# Tuning an antibody Fv against a conjugal transfer protein

The target is a conjugal transfer protein from an Anaerolineae bacterium, or possibly one domain of it.

Target sequence: MYSTKCSSCSQPITLKTEEIREAVAEAEAQNFTHYQMPCPKCRRPVKIPVKLLKLKLPRQTSEPASEPGSESK

The site spans an acidic helix face (Glu19, Glu22, Glu26), strand residues including Thr14 and Tyr35 to Pro38, a loop around Pro40, and a basic stretch (Arg43, Arg44, Lys47).

Starting Fv: VH: QVQLVQSGAEVVKPGASVKVSCKASGYTSTLYVIHWVRQAPGQGLEWIGSIDVKYSNTNYAQKFQGRATLTVDTSISTAYMELSRLRSDDTAVYYCTRSDSPTGNEMAVWGKGTTVTVSS VL: DIVMTQTPLSLSVTPGQPASISCKSSQSLLDSDGDNYLSWYLQKPGQSPQSLIYKASNRASGVPDRFSGSGSGTDFTLKISRVEAEDVGVYYCGQDFSVTYTFGSGTKVEIK

The two are predicted to dock like this:
Amino acid sequence: MYSTKCSSCSQPITLKTEEIREAVAEAEAQNFTHYQMPCPKCRRPVKIPVKLLKLKLPRQTSEPASEPGSESK
Amino acid sequence: QVQLVQSGAEVVKPGASVKVSCKASGYTSTLYVIHWVRQAPGQGLEWIGSIDVKYSNTNYAQKFQGRATLTVDTSISTAYMELSRLRSDDTAVYYCTRSDSPTGNEMAVWGKGTTVTVSS
Amino acid sequence: DIVMTQTPLSLSVTPGQPASISCKSSQSLLDSDGDNYLSWYLQKPGQSPQSLIYKASNRASGVPDRFSGSGSGTDFTLKISRVEAEDVGVYYCGQDFSVTYTFGSGTKVEIK
């Protein structure tokens, strides 16, 4: 779970693990360093660093070779 | 790629209601916003309102407050716009459009439109 | 609501020549994040609108680089460096800064 607040109105914003996975996949598909979403209360942009989202995902299990991570679609 | 598939054309009488559907096909998530925009014949674009799929928050243009109702059914990836107390000047093509949250492009993907004709 | 004023209302362009469309807002569209929340759309004849530019200057996916957006605050410009026949249609600006979204009246672009 990732939690933050809107910088404009302090609205709490929470992403569950599946939402984090989707956000990282979408941002990485377009090579963005930040995921952007509108605040649910004031609609101002909320920008979340992809690196912070990735820290909340499960780590890759040990692998025998160069297998890719789980965040790609 | 996401595609937005809208319900078919409607012919309705003044005073009635209409409900237009917008189904997202392909990859989808709950982290987006659906907007509804209409275009009367020979006229420009007019925003009706929006619904945030994750939080179910709605916003309406003042003109449509109390007449338009936006809903979503996430189990079938479908958004709905209902417009009540129809009158002849509600005749228009009604579009749904979807945000692309990673970029901040709020109206990135557009449906093909649903023609609603209000005829007495 | 934020009022969006587009000029000109129509534009007749010789193929291969540049075109420029102005959009002015009644309030600043510049957010504290440093981005301007102004978008441009093209509606080709018989089609639904399509995204061209978002956040004032970012081209939407698949949009040719002859389209560019510029401006900040209340004054914005869409430029087409060399107009092609496929660029015919009505161009709209729209603000996605407010909770209530609004569009300009449109600019019809024709080839002469």
């Amino acid at each position: 779970m990732y939690s933050t607040k809107c910088s404009s109105c302090s609205q709490p914003i929470t992403l569950k693990t599946e939402e984090i996975r989707e956000a990282v996949a979408e941002a990485e598909a377009q090579n963005f360093t930040h995921y952007q979403m509108p605040c649910p209360k004031c609609r101002r942009p909320v920008k979340i660093p992809v690196k912070l989202l990735k820290l909340k995902l499960p780590r890759q299990t040990s692998e025998p070779a160069s297998e890719p991570g789980s965040e790609s679609k | 790629q996401v595609q937005l598939v809208q319900s078919g054309a409607e012919v309705v009488k003044p005073g009635a209601s209409v409900k237009v559907s917008c189904k997202a096909s392909g990859y989808t998530s709950t982290l987006y916003v659906i907007h509804w925009v209409r275009q009367a014949p020979g006229q420009g674009l007019e925003w009706i309102g929006s619904i945030d799929v994750k939080y179910s928050n709605t916003n309406y243009a003042q003109k449509f407050q109390g007449r338009a109702t936006l809903t979503v059914d996430t189990s079938i990836s479908t958004a709905y716009m209902e417009l009540s107390r129809l009158r002849s000047d509600d005749t228009a093509v009604y579009y749904c459009t979807r945000s692309d949250s990673p970029t901040g492009n709020e109206m990135a993907v557009w449906g093909k439109g649903t023609t609603v004709t209000v005829s007495s | 609501d934020i009022v969006m004023t587009q000029t000109p209302l129509s534009l007749s362009v010789t193929p291969g020549q540049p075109a420029s469309i102005s959009c002015k807002s009644s309030q600043s569209l510049l957010d504290s994040d440093g981005d301007n929340y102004l978008s441009w759309y093209l509606q080709k004849p018989g089609q639904s609108p399509q995204s061209l530019i978002y956040k004032a200057s970012n081209r939407a996916s698949g949009v040719p680089d002859r389209f560019s957006g510029s401006g900040s605050g209340t004054d914005f410009t869409l430029k087409i460096s060399r107009v092609e026949a496929e660029d015919v249609g009505v161009y709209y600006c729209g603000q996605d800064f407010s909770v209530t979204y609004t569009f300009g009246s449109g600019t019809k672009v024709e080839i002469k």

Numbering is sequential along each chain. Binder residues carry VH or VL, and unprefixed residues belong to the target. Nothing here is measured: structures and outcomes alike are computed. Each design is compared with the baseline, the best so far.

## Design 1: VH N57D + VL F97Y

VH Asn57 hydrogen-bonds to the Pro40 backbone, while VL Phe97 lies against Arg44 and bonds to it through its own backbone. Would these swaps disrupt binding?

Prediction: Yes, binding weakens, and the starting Fv remains the baseline. No reliable pose emerges to explain the loss.

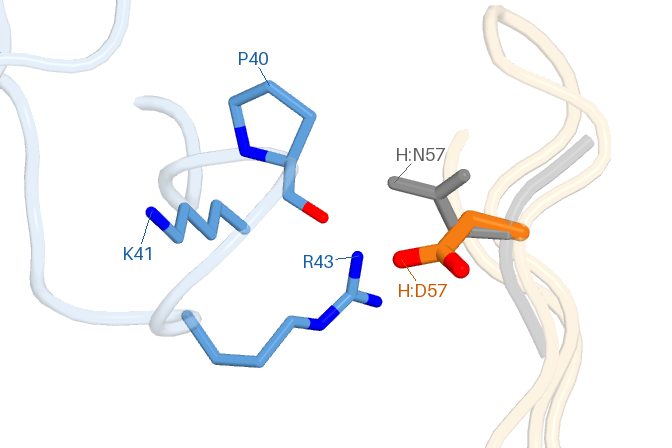
VH N57D overlaid on the earlier pose, with the old side chain gray, the new one orange, and target Pro40, Lys41 and Arg43 blue. The close-ups each come from a single predicted structure, whose polar contacts are dashed; the text goes by what most predictions agree on, which may be fewer bonds.

## Design 2: VH D100K + VL D33N

VH Asp100 sits near the like-charged Glu26, and VL Asp33 forms a salt bridge with Lys47. What's the verdict on reversing one charge and removing the other?

Prediction: Unfavourable, with weaker binding. The pose is uncertain, but losing the salt bridge may outweigh any relief near Glu26.

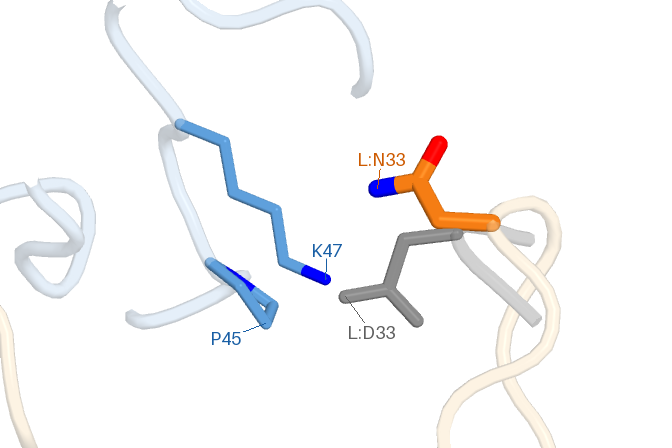
VL D33N overlaid on the earlier pose, beside Pro45 and Lys47.

## Design 3: VH T58P + VL V99G

VH Thr58 in CDR-H2 makes no lasting contact, and VL Val99 in CDR-L3 rests against Arg43. Which bin fits: stronger binder, weaker binder, or no change?

Prediction: A much stronger binder, and the new baseline. Both new residues only graze Arg43, but VH Val33 now packs against it and VH Ser50 hydrogen-bonds to it. VL Asp31 loses its Arg44 salt bridge. Removing the valine may let Arg43 settle against VH, though the proline could also help by stiffening its loop.

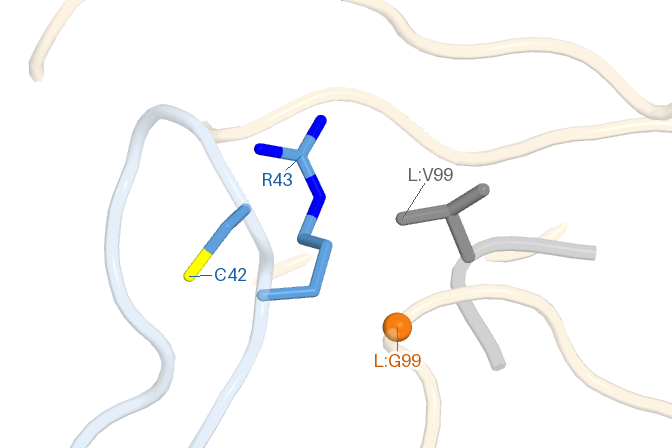
VL V99G beside Cys42 and Arg43.

## Design 4: VH L31Y + VH D52P

VH Leu31 in CDR-H1 nestles among Leu15, Glu19 and Tyr35, while VH Asp52 meets Pro40. Would this pair disrupt binding?

Prediction: Yes, severely, so the baseline stays. The Fv finds no dependable placement. Tyrosine may crowd the leucine's niche, or proline may distort CDR-H2.

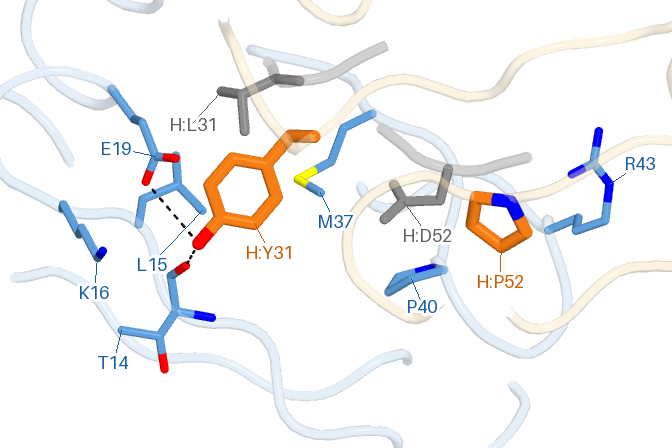
VH L31Y + VH D52P near Leu15, Glu19, Met37 and Pro40.

## Design 5: VH Y55E + VL D35R

VH Tyr55 bonds to the Thr14 backbone and leans on Pro40, while VL Asp35 pairs with Lys47. What's the verdict?

Prediction: Strongly unfavourable, with far weaker binding and an unresolved pose. Arginine probably repels Lys47, and glutamate offers no ring to cover Pro40.

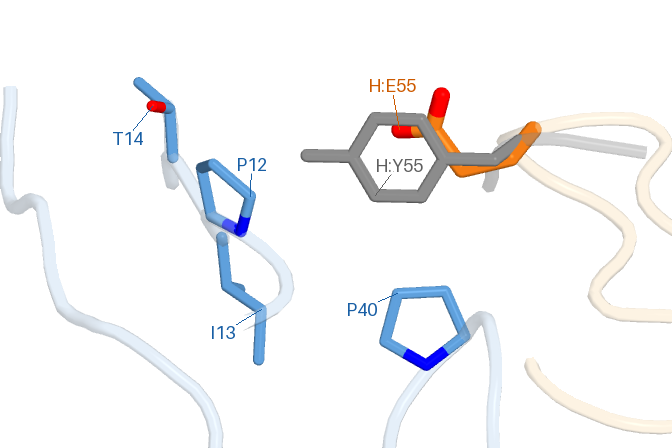
VH Y55E overlaid on the earlier pose, near Thr14 and Pro40.

## Design 6: VH N57M + VL G99T

The VH Asn57 backbone bonds to Arg43, and VL Gly99 brushes Cys42 and Arg43. Stronger binder, weaker binder, or no change?

Prediction: A much weaker binder, with no trustworthy pose. Threonine, branched like valine, may reclaim space that Arg43 needs, but neither swap is isolated.

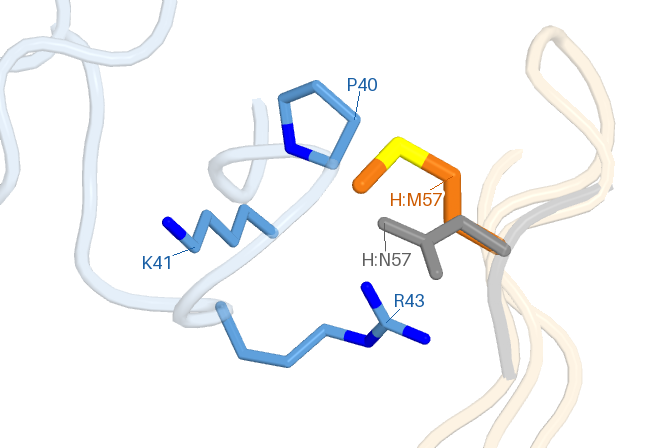
VH N57M overlaid on the earlier pose, near Pro40, Lys41 and Arg43.

## Design 7: VH S50A

VH Ser50 hydrogen-bonds to Arg43 through both backbone and side chain. Would removing its hydroxyl disrupt binding?

Prediction: Yes, binding weakens, so serine stays. Alanine scarcely reaches Arg43, which leaves VH Val33 and bonds to VH Asn59 instead. The hydroxyl likely holds the arginine in its favoured position.

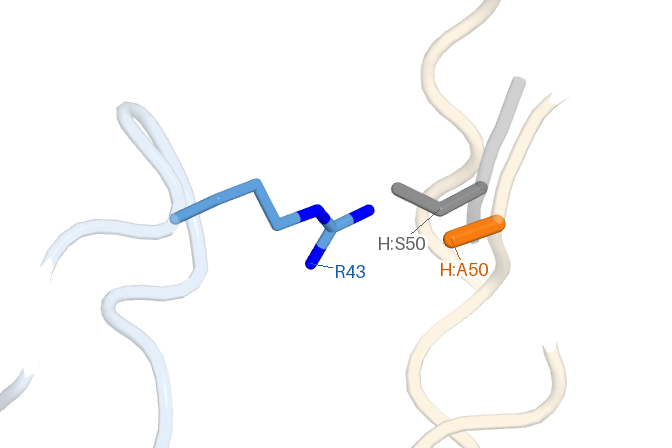
VH S50A beside Arg43.

## Design 8: VH D52Q + VH Y55K

VH Asp52 and VH Tyr55 both contact Pro40, and the tyrosine also bonds to Thr14. What's the verdict on these CDR-H2 swaps?

Prediction: Unfavourable, with much weaker binding. Glutamine bonds to Arg43 and the Pro38 backbone, but lysine only skims Thr14. Neither covers Pro40, and VH Val33 loses Arg43, so the new bonds apparently cannot repay the losses.

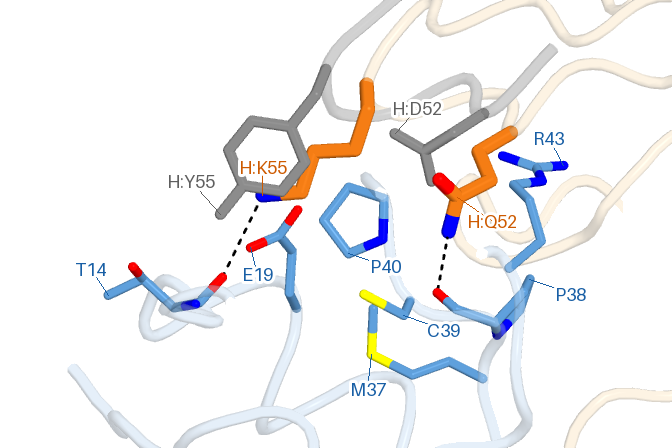
VH D52Q + VH Y55K among Thr14, Pro38, Pro40 and Arg43.

## Design 9: VH K54R + VL G99V

VH Lys54 bridges to Glu19 and bonds to the Thr14 backbone, while VL Gly99 lightly touches Cys42 and Arg43. Is the result stronger, weaker, or unchanged?

Prediction: A far weaker binder, without a settled pose. Restoring valine may crowd Arg43, and arginine may fit the lysine's spot poorly despite keeping its charge.

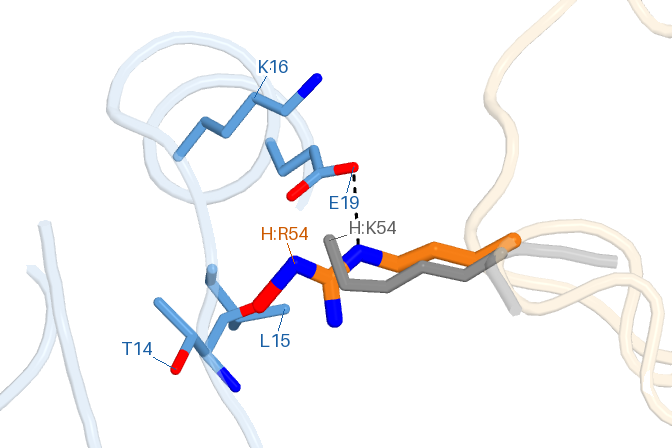
VH K54R near Thr14, Lys16 and Glu19.

## Design 10: VH D52Q + VL Y37H

VH Asp52 adjoins Pro40. VL Tyr37 in CDR-L1 bonds to Gln36 and Lys47 and lies on Pro45. Would replacing both disrupt binding?

Prediction: Yes, badly, leaving Design 3 as the baseline. No clear pose results. Histidine may be too short for the tyrosine's bonds, and glutamine, also present in Design 8, may share the blame.

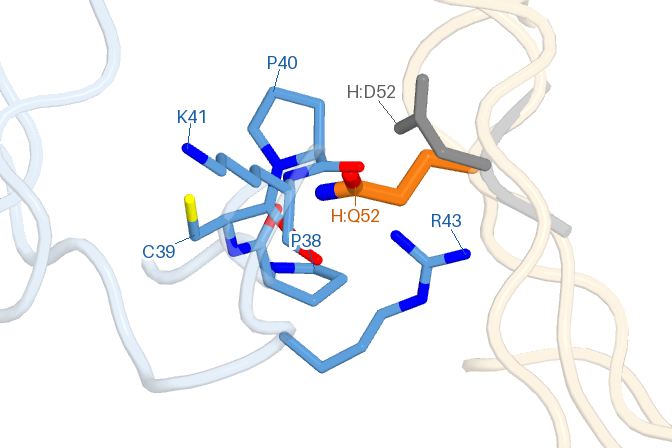
VH D52Q overlaid on the earlier pose, near Pro38, Pro40 and Arg43.

## Design 11: VH S101P + VL D96A

VH Ser101 in CDR-H3 contacts Tyr35 and Met37 and shares a backbone hydrogen bond with Gln36. VL Asp96 has no persistent target contact. What's the verdict?

Prediction: Favourable: binding improves, and both swaps join the baseline. Proline keeps the packing without the Gln36 bond, and alanine stays out of contact. The contacts don't explain the gain, though a stiffer CDR-H3 might.

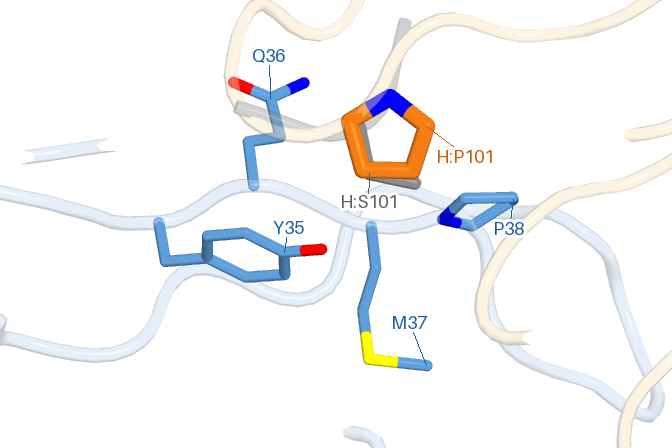
VH S101P beside Tyr35, Gln36 and Met37.

## Design 12: VH N57M + VH D100T

VH Asn57 offers Arg43 a backbone bond, while VH Asp100 now has no regular target partner. Sort this pair: stronger binder, weaker binder, or no change?

Prediction: A stronger binder, carried forward as the baseline. Methionine keeps the backbone bond and adds packing against Gln11, Pro40 and Lys41, while threonine makes no lasting contact. The extra packing plausibly helps, which points to VL G99T as the trouble in Design 6, although the backgrounds differ.

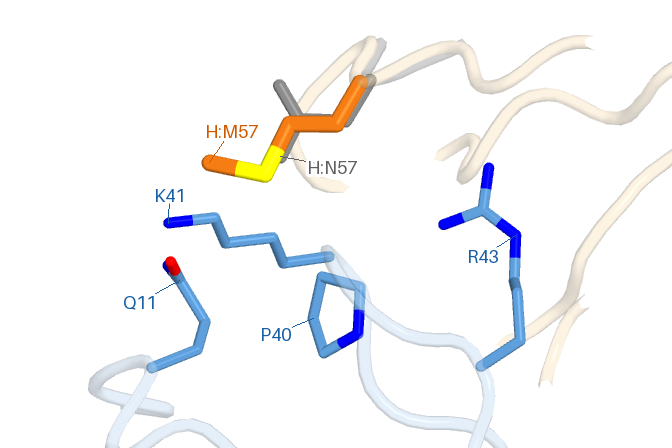
VH N57M among Gln11, Pro40, Lys41 and Arg43.

## Design 13: VH Y27A + VH K54Y

VH Tyr27 grazes Glu26, and VH Lys54 links Glu19 with the Thr14 backbone. Would these swaps disrupt binding?

Prediction: Yes, greatly, and neither is kept. Alanine loses touch with the target. The new tyrosine packs against Leu15, Glu19 and Met37 and bonds to Tyr35, while VH Leu31 loses Leu15, Glu19 and Tyr35. The ring seems to displace the leucine as well as costing the salt bridge.

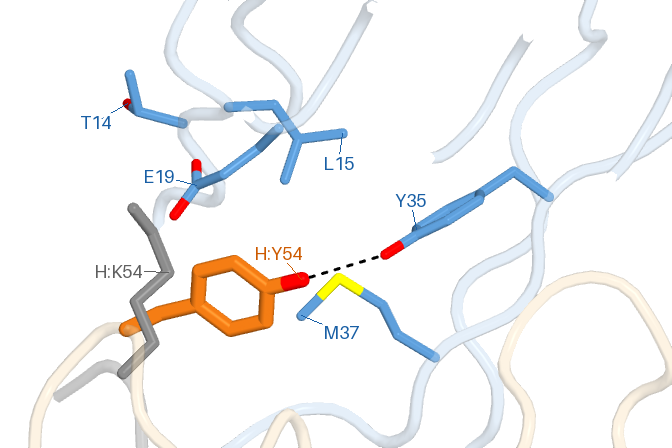
VH K54Y among Leu15, Glu19, Tyr35 and Met37.

## Design 14: VH Y55F + VL Y37F

VH Tyr55 bonds to Thr14, and VL Tyr37 to Gln36 and Lys47, with each ring resting on a target proline. What's the verdict on deleting both hydroxyls?

Prediction: Unfavourable, with far weaker binding. The rings still cover Pro40 and Pro45, but their hydrogen bonds vanish, as does the one from VH Lys54 to Thr14. At least one hydroxyl therefore appears important.

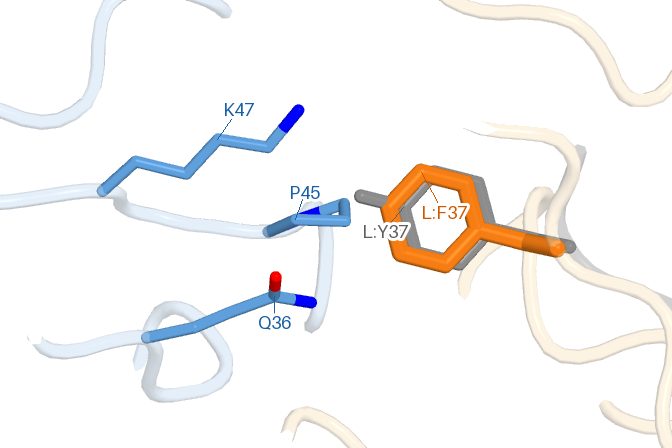
VL Y37F beside Gln36, Pro45 and Lys47.

## Design 15: VL Y101A

VL Tyr101 in CDR-L3 makes only glancing contact with Arg43. Does trimming it give a stronger binder, a weaker binder, or no change?

Prediction: A stronger binder, which becomes the baseline. Alanine has no regular contact, but VH Asn59 moves from Arg43 to bond with the Lys41 backbone, and VL Phe97 gains Pro45. Removing the ring may let its neighbours seat better.

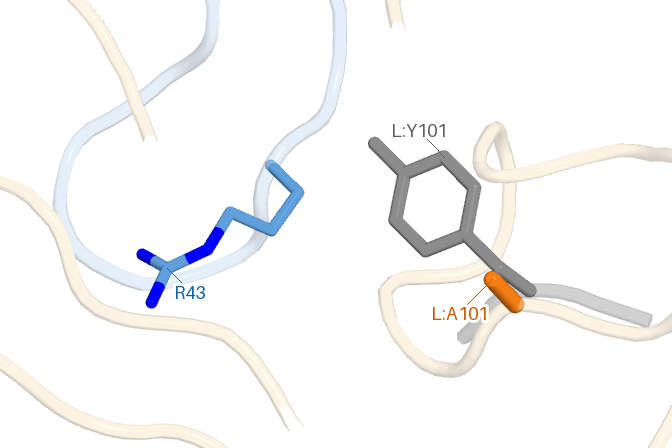
VL Y101A near Arg43.

## Design 16: VH Y55Q + VL K55H

VH Tyr55 spans Thr14 and Pro40, and VL Lys55 in CDR-L2 bonds to Gln36. Would these swaps disrupt binding?

Prediction: Yes, binding weakens, and the baseline holds. Glutamine keeps Pro40 but misses Thr14, histidine hardly reaches Gln36, and VL Tyr37 loses its Gln36 bond. The missing hydrogen bonds probably explain the decline.

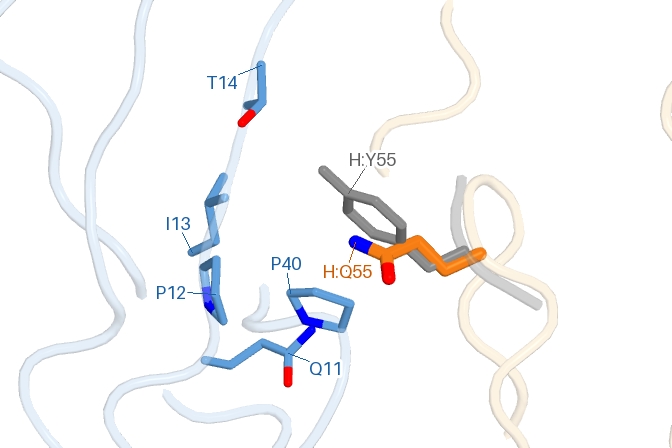
VH Y55Q near Gln11, Thr14 and Pro40.

## What this target wants

The best is Design 15, predicted to bind far better than the start. It carries VH N57M + T58P + D100T + S101P and VL D96A + V99G + Y101A.

Final Fv: VH: QVQLVQSGAEVVKPGASVKVSCKASGYTSTLYVIHWVRQAPGQGLEWIGSIDVKYSMPNYAQKFQGRATLTVDTSISTAYMELSRLRSDDTAVYYCTRSTPPTGNEMAVWGKGTTVTVSS VL: DIVMTQTPLSLSVTPGQPASISCKSSQSLLDSDGDNYLSWYLQKPGQSPQSLIYKASNRASGVPDRFSGSGSGTDFTLKISRVEAEDVGVYYCGQAFSGTATFGSGTKVEIK

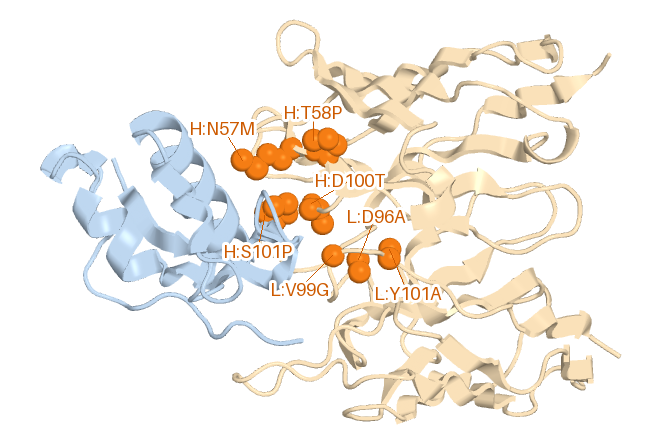
The final complex, with the target pale blue, the binder pale orange, and side chains changed from the start as orange spheres.

Around Arg43, the predictions favour a small hydrogen-bonding partner, VH Ser50, with packing from VH Val33 and room left by VL Gly99 and VL Ala101. They favour nonpolar contacts from VH Leu31 and VH Pro101 on Tyr35 and Met37, and from VH Met57 by Pro40.

The preferred polar anchors are VH Lys54 at Glu19, the CDR-L1 aspartates around Lys47, and VH Tyr55 and VL Tyr37, each combining a hydrogen bond with a ring against proline.

Most of this evidence comes from paired swaps, and only VH Ser50 and VL Ala101 are supported by single ones. With that caution, the predictions argue against crowding Arg43, breaking the Glu19 or Lys47 salt bridges, replacing VH Asp52, or stripping the anchoring tyrosines of their hydroxyls.